Interviewer: The target is DNA-directed RNA polymerase subunit Rpo5, from the DPANN group: MEVLIKLLEHDLIPKHEILTPEGAEAVLKKYGVTRELMPQIKEKDPAIEEMKAKPGDIIKITRNNPVTGKSYYYRVVIEG

The starting antibody Fv, with each chain numbered sequentially, is: VH: QITLKESGPTLVKPTQTLTLTCTVSGFSLTKNIVHWIRQPPGKALEWLGVIYPAGATDYNAAFMSRLTITKDNSKNQVVLTMNNMDPVDTATYYCARGVFKHRPFDYWGQGTLVTVSS VL: DIQMTQSPSSLSASVGDRVTITCKASQDISKYLAWYQQKPGKAPKLLIYDASTRFTGVPDRFSGSGYGTDFTFTISSLQPEDIATYFCQQGYDITLTFGQGTKLEIK

Backbone model:
């Protein structure tokens, strides 16, 4: 517990998860952008490689800030 | 040609609320993101926050309790509101267009120096 | 937050010299690193983004490289107009952070 909390407080190990198609569309609508305009992550990136994400998927990245709580940001998977 | 220009008061008393307006030209706020960044004299730049095309915002955690960014797409204006100003908030304040995909700031306003003192 | 540490803090070089500045991130930021030039009293100008891509209109004497945590900015042949402070910025995290800058002077 304490060691895991310490790692999360350093923001070195954020959670990565693949959004459902509905979740992905909600994110694009929230920002008002197309996938081509989103920040990117390669499908073979070590952070997501074992998740078997495919090009076009949107990854939700969760960071725990001990002062402000959870924050989220998003990347679109591209080939590579 | 792409331009951004900051306007608002240059002198603010401690505890007062700062309101700065960024007027943009050459691009649409419905398709582009705009950031606020500040630079205290002689110090590194500090990112404050961003407003996205659909109006969502993200803020630097250090400032988010007293910071609000809004916009009026039809007036080409992005507005920064920062409550409870303190002398340590003395800085040059910039608005800048961001590139969401690559995350740099490609065009900057000239900046406006805001001094917080009695 | 991701800390960006630049080296050196200042340097002095002659016209025509090759100048190298480094930036180290406190965690892996992939390629999401930008370099800026800032002259006194002026807004920063974007030079390099995605670690190595020159922004439009930037002379090819300016270049960047790196991936992950260690990044390098190079001026291949220093010109008199290159006197400025140069700094890096990571674009990986939701909170964007900047290096403290490197003041470049011509001797």
């Amino acid at each position: 517990m304490e060691v895991l909390i310490k790692l999360l407080e350093h923001d070195l190990i954020p959670k990565h998860e693949i959004l459902t198609p509905e979740g992905a569309e909600a994110v694009l609508k929230k920002y008002g952008v197309t996938r081509e305009l989103m920040p990117q992550i390669k499908e073979k990136d070590p952070a997501i490689e074992e998740m078997k994400a495919k090009p076009g998927d949107i990854i939700k990245i969760t960071r725990n800030n001990p002062v402000t709580g959870k924050s989220y940001y998003y990347r679109v998977v591209i080939e590579g | 040609q792409i331009t951004l220009k900051e306007s608002g008061p240059t002198l603010v008393k401690p505890t007062q609320t700062l309101t700065l307006t960024c007027t943009v030209s050459g691009f649409s706020l419905t398709k582009n993101i705009v950031h606020w960044i500040r630079q205290p004299p002689g110090k590194a730049l500090e990112w404050l926050g961003v407003i996205y095309p659909a109006g969502a915002t993200d803020y630097n955690a250090a400032f988010m309790s007293r910071l609000t960014i809004t916009k009026d797409n039809s007036k080409n204006q992005v507005v920064l509101t920062m409550n409870n100003m303190d002398p340590v908030d003395t800085a040059t304040y910039y608005c800048a267009r961001g590139v969401f995909k690559h995350r740099p700031f490609d065009y900057w306003g000239q900046g406006t120096l805001v001094t917080v003192s009695s | 937050d991701i800390q960006m540490t630049q080296s050196p803090s200042s340097l002095s070089a002659s016209v025509g010299d090759r100048v190298t500045i480094t930036c180290k991130a406190s965690q892996d930021i992939s390629k999401y690193l930008a370099w800026y030039q800032q002259k006194p009293g002026k807004a920063p100008k974007l030079l390099i983004y995605d670690a190595s891509t020159r922004f439009t209109g930037v002379p090819d004497r300016f270049s960047g490289s790196g991936y992950g945590t260690d990044f390098t900015f190079t001026i291949s042949s220093l010109q008199p107009e290159d006197i400025a402070t140069y700094f890096c910025q990571q674009g990986y995290d939701i909170t964007l952070t900047f290096g403290q800058g490197t003041k470049l002077e011509i001797k």

Designer: All the structures and binding changes here are computed by a model rather than measured.

Interviewer: The first candidate changes heavy-chain phenylalanine 100 to lysine and light-chain aspartate 93 to leucine. The phenylalanine rests against target Tyr31, Val33, Met38 and Pro39, and the aspartate forms a salt bridge with target Arg63. Should I worry about binding?

Designer: Yes, it is predicted to be far weaker than the starting design's, so that remains our template. No reliable pose emerges. Putting a charge on a hydrophobic patch and removing a salt bridge could both contribute.

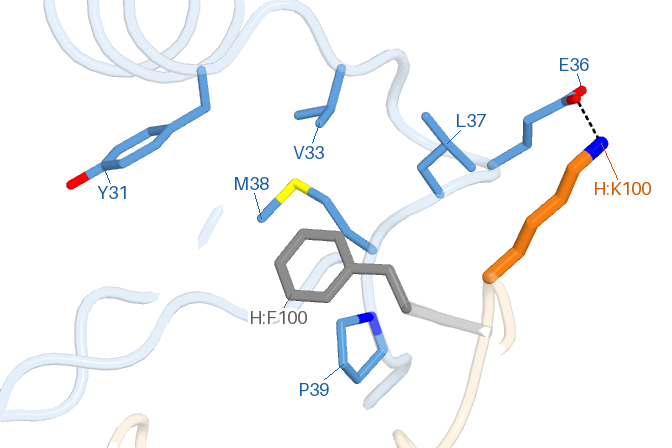
Heavy-chain phenylalanine 100 to lysine, with the old side chain gray, the new one orange, and target residues including Tyr31, Val33, Met38 and Pro39 blue. Throughout, dashed lines are the polar contacts of just the one model drawn; the description keeps to bonds found in a majority of the models.

Interviewer: Heavy-chain Ala54 touches target Tyr31, and their backbones share a hydrogen bond. Does changing alanine 54 to tryptophan tighten binding?

Designer: No, predicted binding is much weaker, and the antibody's placement is uncertain. Backbones that approach so closely probably leave no room for a bulky ring.

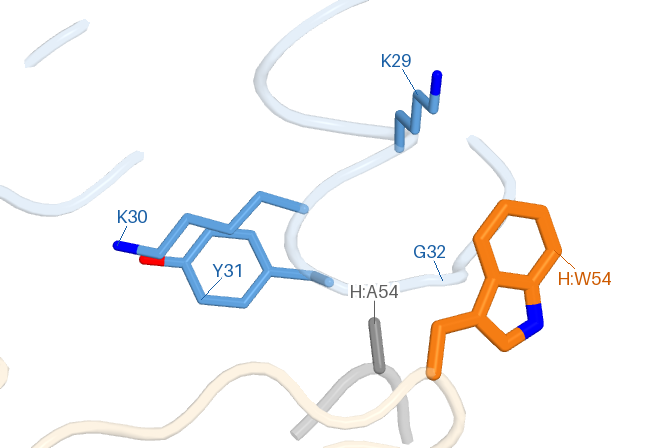
Heavy-chain alanine 54 to tryptophan, beside target Lys29, Lys30, Tyr31 and Gly32.

Interviewer: Take heavy-chain proline 53 to alanine with alanine 56 to serine. The proline lies against target Gly32 and Val33, and Ala56 against target Lys30. Which binds more tightly, candidate or template?

Designer: The template, in the model. The candidate has no dependable pose. Losing proline may loosen the loop, or serine may fit less well, but their effects cannot be separated.

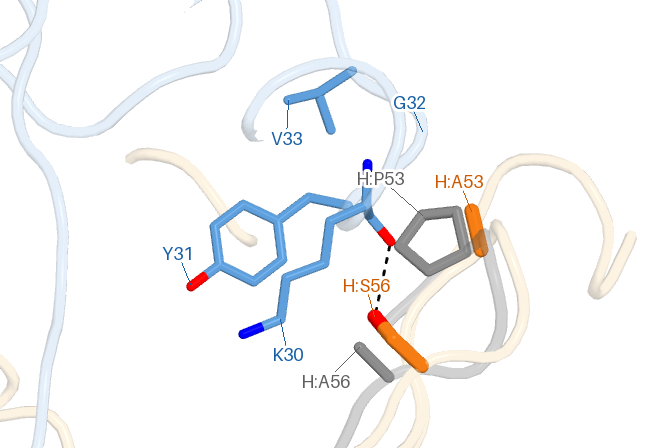
Heavy-chain proline 53 to alanine and alanine 56 to serine, with target Lys30 through Val33.

Interviewer: Next come heavy-chain tyrosine 52 to leucine and light-chain tyrosine 92 to phenylalanine. Tyr52 contacts target Tyr31, while Tyr92 leans on target Arg75 and hydrogen-bonds to it through the backbone. Might this damage binding?

Designer: Yes, binding is predicted to worsen, with no trustworthy pose to explain it. Phenylalanine keeps a ring and could keep that backbone bond, so I tentatively suspect the leucine.

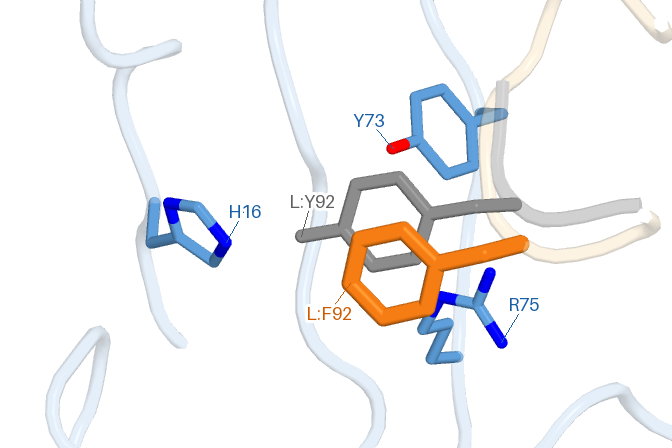
Light-chain tyrosine 92 to phenylalanine, near target His16, Tyr73 and Arg75.

Interviewer: Light-chain Ser30 has no consistent contact with the target. Does serine 30 to arginine give tighter binding?

Designer: Yes, it is predicted to bind more tightly, and it becomes the template. The arginine forms a salt bridge with target Asp45, probably because its long, positive side chain spans a gap that serine cannot. Heavy-chain Ala56 also gains contact with target Tyr31.

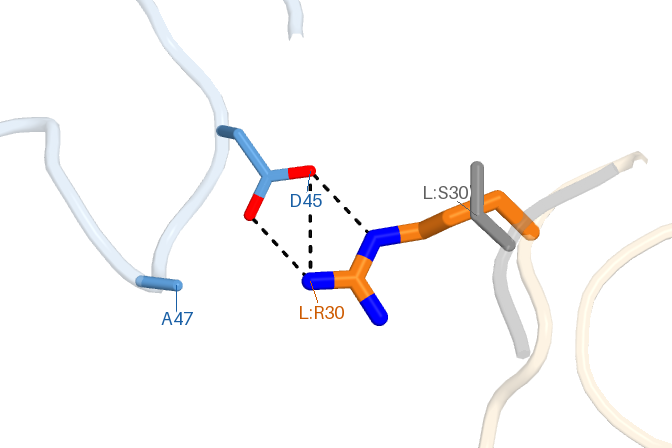
Light-chain serine 30 to arginine, with target Asp45 and Ala47.

Interviewer: Now heavy-chain phenylalanine 100 to lysine, on the hydrophobic patch, accompanies light-chain tyrosine 32 to histidine. That tyrosine hydrogen-bonds to the backbone of target Gln40. Does the candidate or the template bind better?

Designer: The template, by a wide predicted margin. The lysine turns to target Glu36 and Leu37, pairing with the glutamate's charge, and heavy-chain Lys101 loses its backbone hydrogen bond to that leucine. The histidine only grazes target Gln40 and Arg75. The new salt bridge apparently cannot repay these losses.

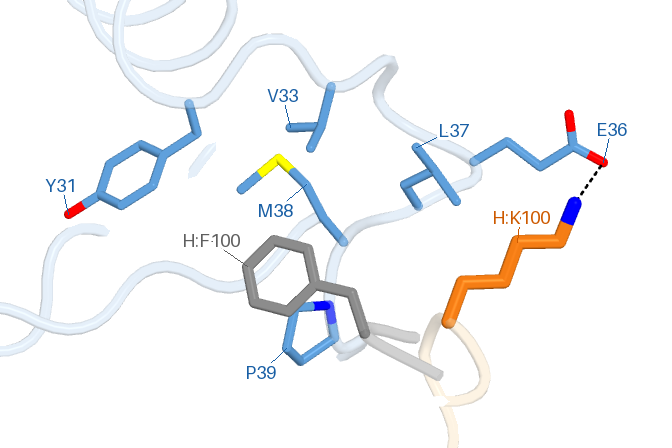
Heavy-chain phenylalanine 100 to lysine, among target Tyr31, Val33 and Glu36 through Pro39.

Interviewer: Consider heavy-chain phenylalanine 100 to methionine, on the same patch, with heavy-chain arginine 103 to glutamine. The arginine just brushes target Pro39. Should I fear for binding?

Designer: No, predicted binding is about the same, and the template stays. Methionine keeps target Val33, Met38 and Pro39 but misses Tyr31, while glutamine hydrogen-bonds to target Tyr73. A long, flexible hydrophobic side chain may replace much of the ring, though the glutamine could be offsetting a loss.

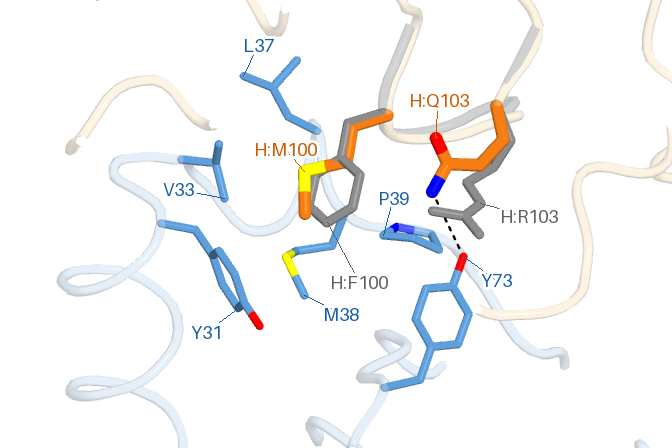
Heavy-chain phenylalanine 100 to methionine and arginine 103 to glutamine, with target Tyr31, Val33, Met38, Pro39 and Tyr73.

Interviewer: What about heavy-chain arginine 103 to proline alone, replacing that glancing contact with target Pro39? Is binding tighter?

Designer: No, it is computed to be far weaker. Proline makes no lasting target contact, and heavy-chain Ala56 loses touch with target Lys30. Those changes hardly explain such a drop; proline's rigid backbone may distort the loop carrying heavy-chain Phe100.

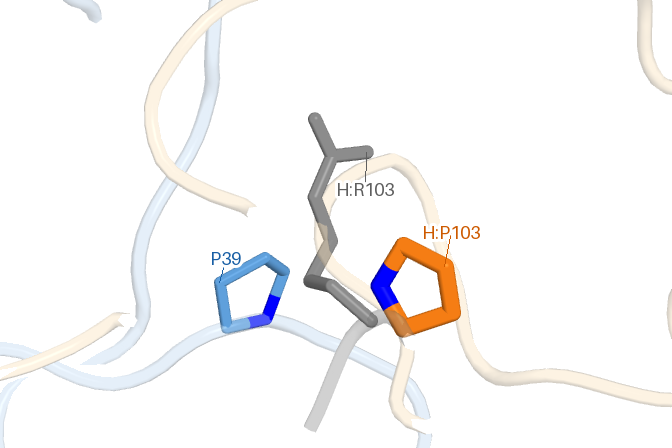
Heavy-chain arginine 103 to proline, beside target Pro39.

Interviewer: Light-chain tyrosine 32 to aspartate replaces the residue bonded to target Gln40's backbone. Which binds more tightly, this or the template?

Designer: Neither; the predictions look equivalent, so the template stays. Aspartate forms a salt bridge with target Arg75, but heavy-chain Arg103 now sits near that same positive residue, and heavy-chain Met64 leaves target Thr68. Gains and losses may cancel.

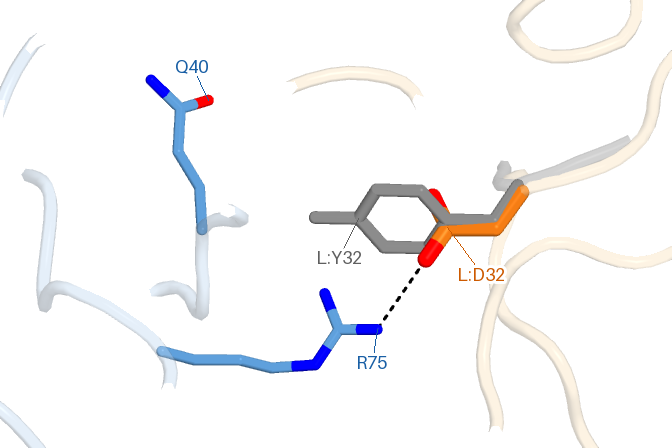
Light-chain tyrosine 32 to aspartate, with target Gln40 and Arg75.

Interviewer: In the heavy chain, take tyrosine 52 to phenylalanine and phenylalanine 100 to isoleucine. Both original rings meet target Tyr31, and Phe100 covers the rest of the patch. Is binding at risk?

Designer: Yes, it is expected to weaken. The new phenylalanine still meets target Tyr31, but isoleucine contacts only target Leu37. Uncovering the patch seems the likelier cause, though neither mutation is isolated.

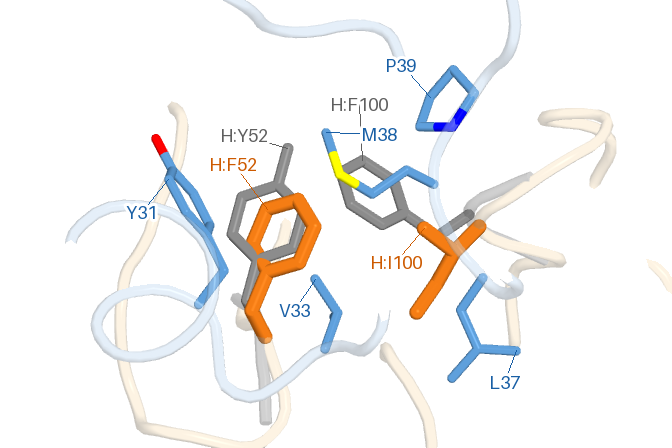
Heavy-chain phenylalanine 100 to isoleucine and tyrosine 52 to phenylalanine, with target Tyr31, Val33 and Leu37 through Pro39.

Interviewer: Heavy-chain Ala56 touches target Lys30 and Tyr31, and light-chain Arg30 pairs with target Asp45. Do alanine 56 to glutamine and arginine 30 to lysine strengthen binding?

Designer: No, modelled binding is essentially unchanged, and neither is kept. Glutamine contacts target Pro39 and Tyr73 and hydrogen-bonds to target Tyr74's backbone, while lysine finds no stable partner. The antibody sits differently, so this says little about either mutation in the template's pose.

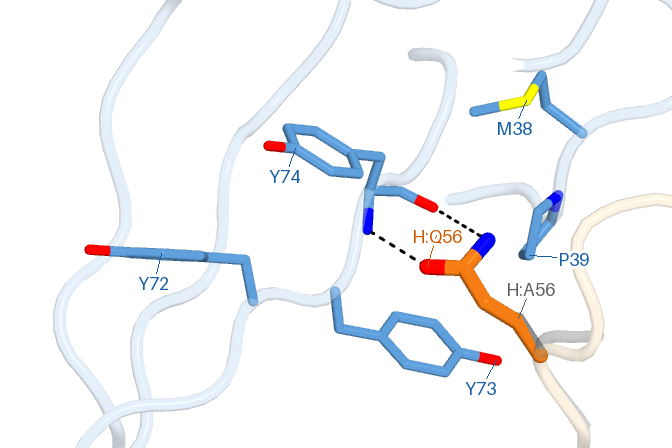
Heavy-chain alanine 56 to glutamine, with the old binder laid onto the new pose, near target Pro39, Tyr73 and Tyr74.

Interviewer: Compare the template with heavy-chain phenylalanine 100 to aspartate plus light-chain tyrosine 92 to arginine. The original residues contact the hydrophobic patch and target Arg75, respectively. Which binds better?

Designer: The template is predicted to, by far. The candidate has no convincing pose. Plausibly, aspartate is costly to bury on the patch, and the new arginine repels target Arg75.

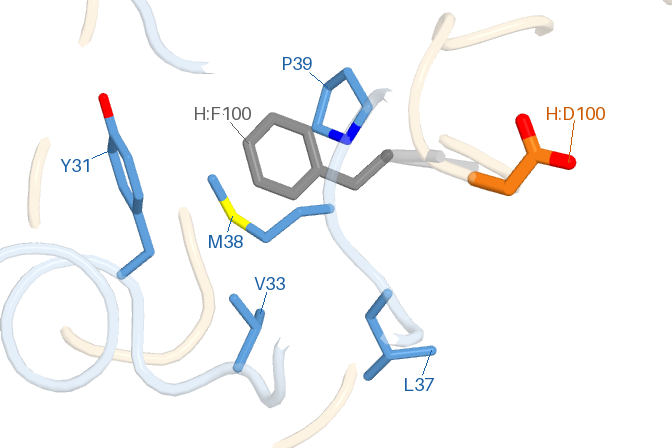
Heavy-chain phenylalanine 100 to aspartate, laid onto the earlier design's pose, near target Tyr31, Val33, Met38 and Pro39.

Interviewer: Heavy-chain tyrosine 52 to serine and light-chain aspartate 93 to phenylalanine replace partners of target Tyr31 and Arg63, respectively. Should I be concerned?

Designer: Yes, predicted binding falls sharply. Serine still touches target Tyr31 and hydrogen-bonds to its backbone, but heavy-chain Pro53 loses target Gly32. The phenylalanine merely skims target Arg63, Tyr73 and Arg75. The missing salt bridge and the smaller residue at heavy-chain position 52 may both matter.

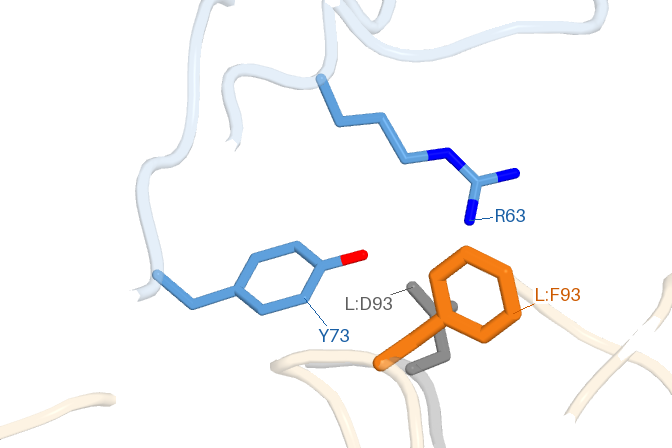
Light-chain aspartate 93 to phenylalanine, with target Arg63 and Tyr73.

Interviewer: In the light chain, tyrosine 32 to aspartate now comes with isoleucine 94 to leucine. The tyrosine bonds to target Gln40, and the isoleucine rests on target Tyr73. Does this bind more tightly than the template?

Designer: Yes, according to the prediction, and both mutations carry forward. Aspartate again pairs with target Arg75, with heavy-chain Arg103 nearby, and light-chain Gly91 gains a backbone hydrogen bond to target Arg75. Leucine stays on target Tyr73. Since aspartate alone changes little, leucine seems to make the difference, alone or in combination, perhaps by letting its loop settle closer.

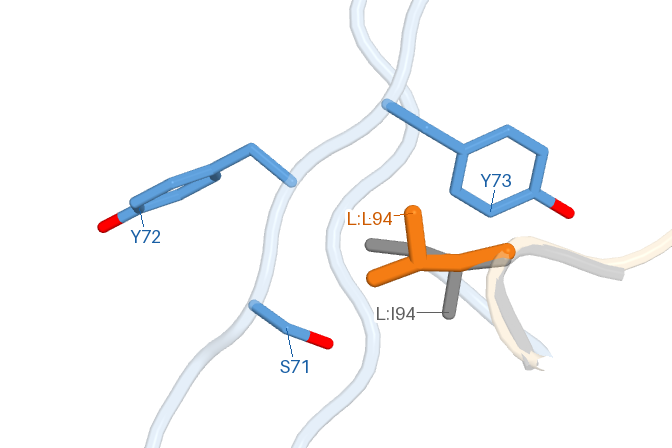
Light-chain isoleucine 94 to leucine, beside target Ser71, Tyr72 and Tyr73.

Interviewer: Heavy-chain isoleucine 33 to leucine and proline 104 to isoleucine replace residues with no persistent target contact. Which binds more tightly, candidate or template?

Designer: The candidate is predicted to, and it becomes the template. Neither new residue holds on to the target, and light-chain Tyr92 loses its packing against target Arg75, so contacts do not explain the gain. The mutations might improve how the binding loops are supported.

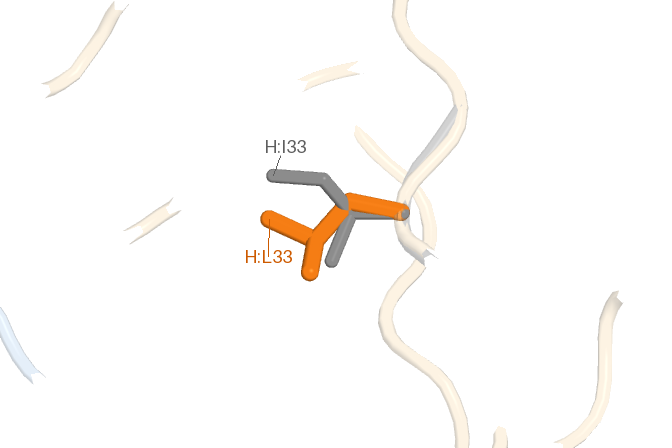
Heavy-chain isoleucine 33 to leucine, with no target residue close enough to draw.

Interviewer: Now take heavy-chain phenylalanine 100 to isoleucine, on the patch, with light-chain aspartate 93 to tyrosine. In this template the aspartate pairs with target Arg63 and hydrogen-bonds to target Tyr73. Could binding suffer?

Designer: Yes, badly, in the model. Isoleucine keeps only target Val33 and Pro39, and heavy-chain Pro53 loses target Gly32. Tyrosine lies against target Pro14, Arg63 and Tyr73, and light-chain Gln27 and Tyr92 gain contacts. These apparently cannot make up for the lost ring and salt bridge.

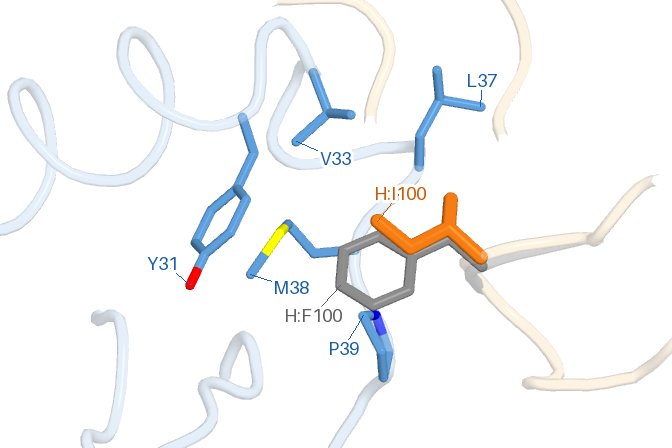
Heavy-chain phenylalanine 100 to isoleucine, with target Tyr31, Val33 and Leu37 through Pro39.

Interviewer: Heavy-chain Phe100 still spans target Tyr31, Val33, Met38 and Pro39. Does phenylalanine 100 to valine alone improve binding?

Designer: No, predicted binding is far weaker. Valine touches only target Leu37 and Pro39. With the position isolated, this suggests that a side chain needs reach here as well as hydrophobicity.

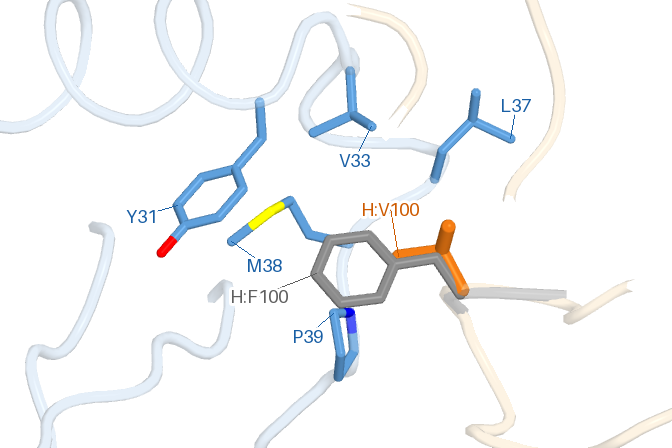
Heavy-chain phenylalanine 100 to valine, with target Tyr31, Val33 and Leu37 through Pro39.

Interviewer: Which design comes out best overall?

Designer: The one with light-chain Arg30, Asp32 and Leu94 and heavy-chain Leu33 and Ile104. It is predicted to bind far better than the start, with a confidently modelled interface: VH: QITLKESGPTLVKPTQTLTLTCTVSGFSLTKNLVHWIRQPPGKALEWLGVIYPAGATDYNAAFMSRLTITKDNSKNQVVLTMNNMDPVDTATYYCARGVFKHRIFDYWGQGTLVTVSS VL: DIQMTQSPSSLSASVGDRVTITCKASQDIRKDLAWYQQKPGKAPKLLIYDASTRFTGVPDRFSGSGYGTDFTFTISSLQPEDIATYFCQQGYDLTLTFGQGTKLEIK

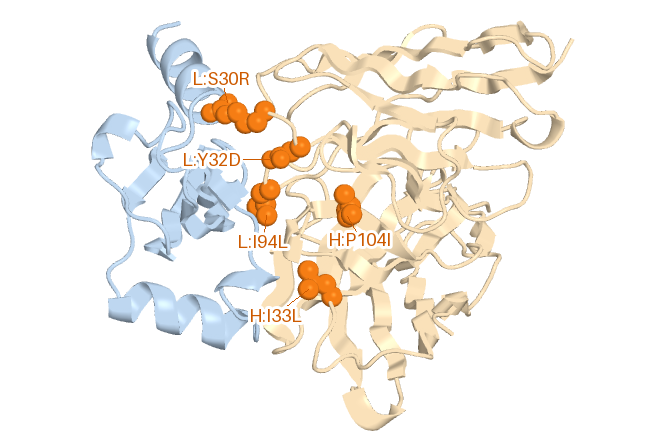
The final complex, with the target pale blue, the binder pale orange, and side chains that differ from the start as orange spheres.

Interviewer: What does this target want from a binder?

Designer: The predictions favor a large hydrophobic side chain at heavy-chain position 100, covering target Tyr31, Val33, Met38 and Pro39. Phenylalanine fits, and methionine may serve. They also favor a close fit along target Lys30 through Val33, supplied by heavy-chain Tyr52, Pro53 and the small Ala54 and Ala56.

On the light chain, they favor complementary charges: Arg30 for target Asp45, Asp93 for target Arg63, and Asp32 for target Arg75 when accompanied by Leu94 on target Tyr73. Heavy-chain Leu33 and Ile104 help as a pair, apparently indirectly.

They disfavor charged or short, branched side chains at heavy-chain position 100, tryptophan at 54 and proline at 103. Candidates lacking light-chain Asp93 also fare poorly, though each carries another mutation.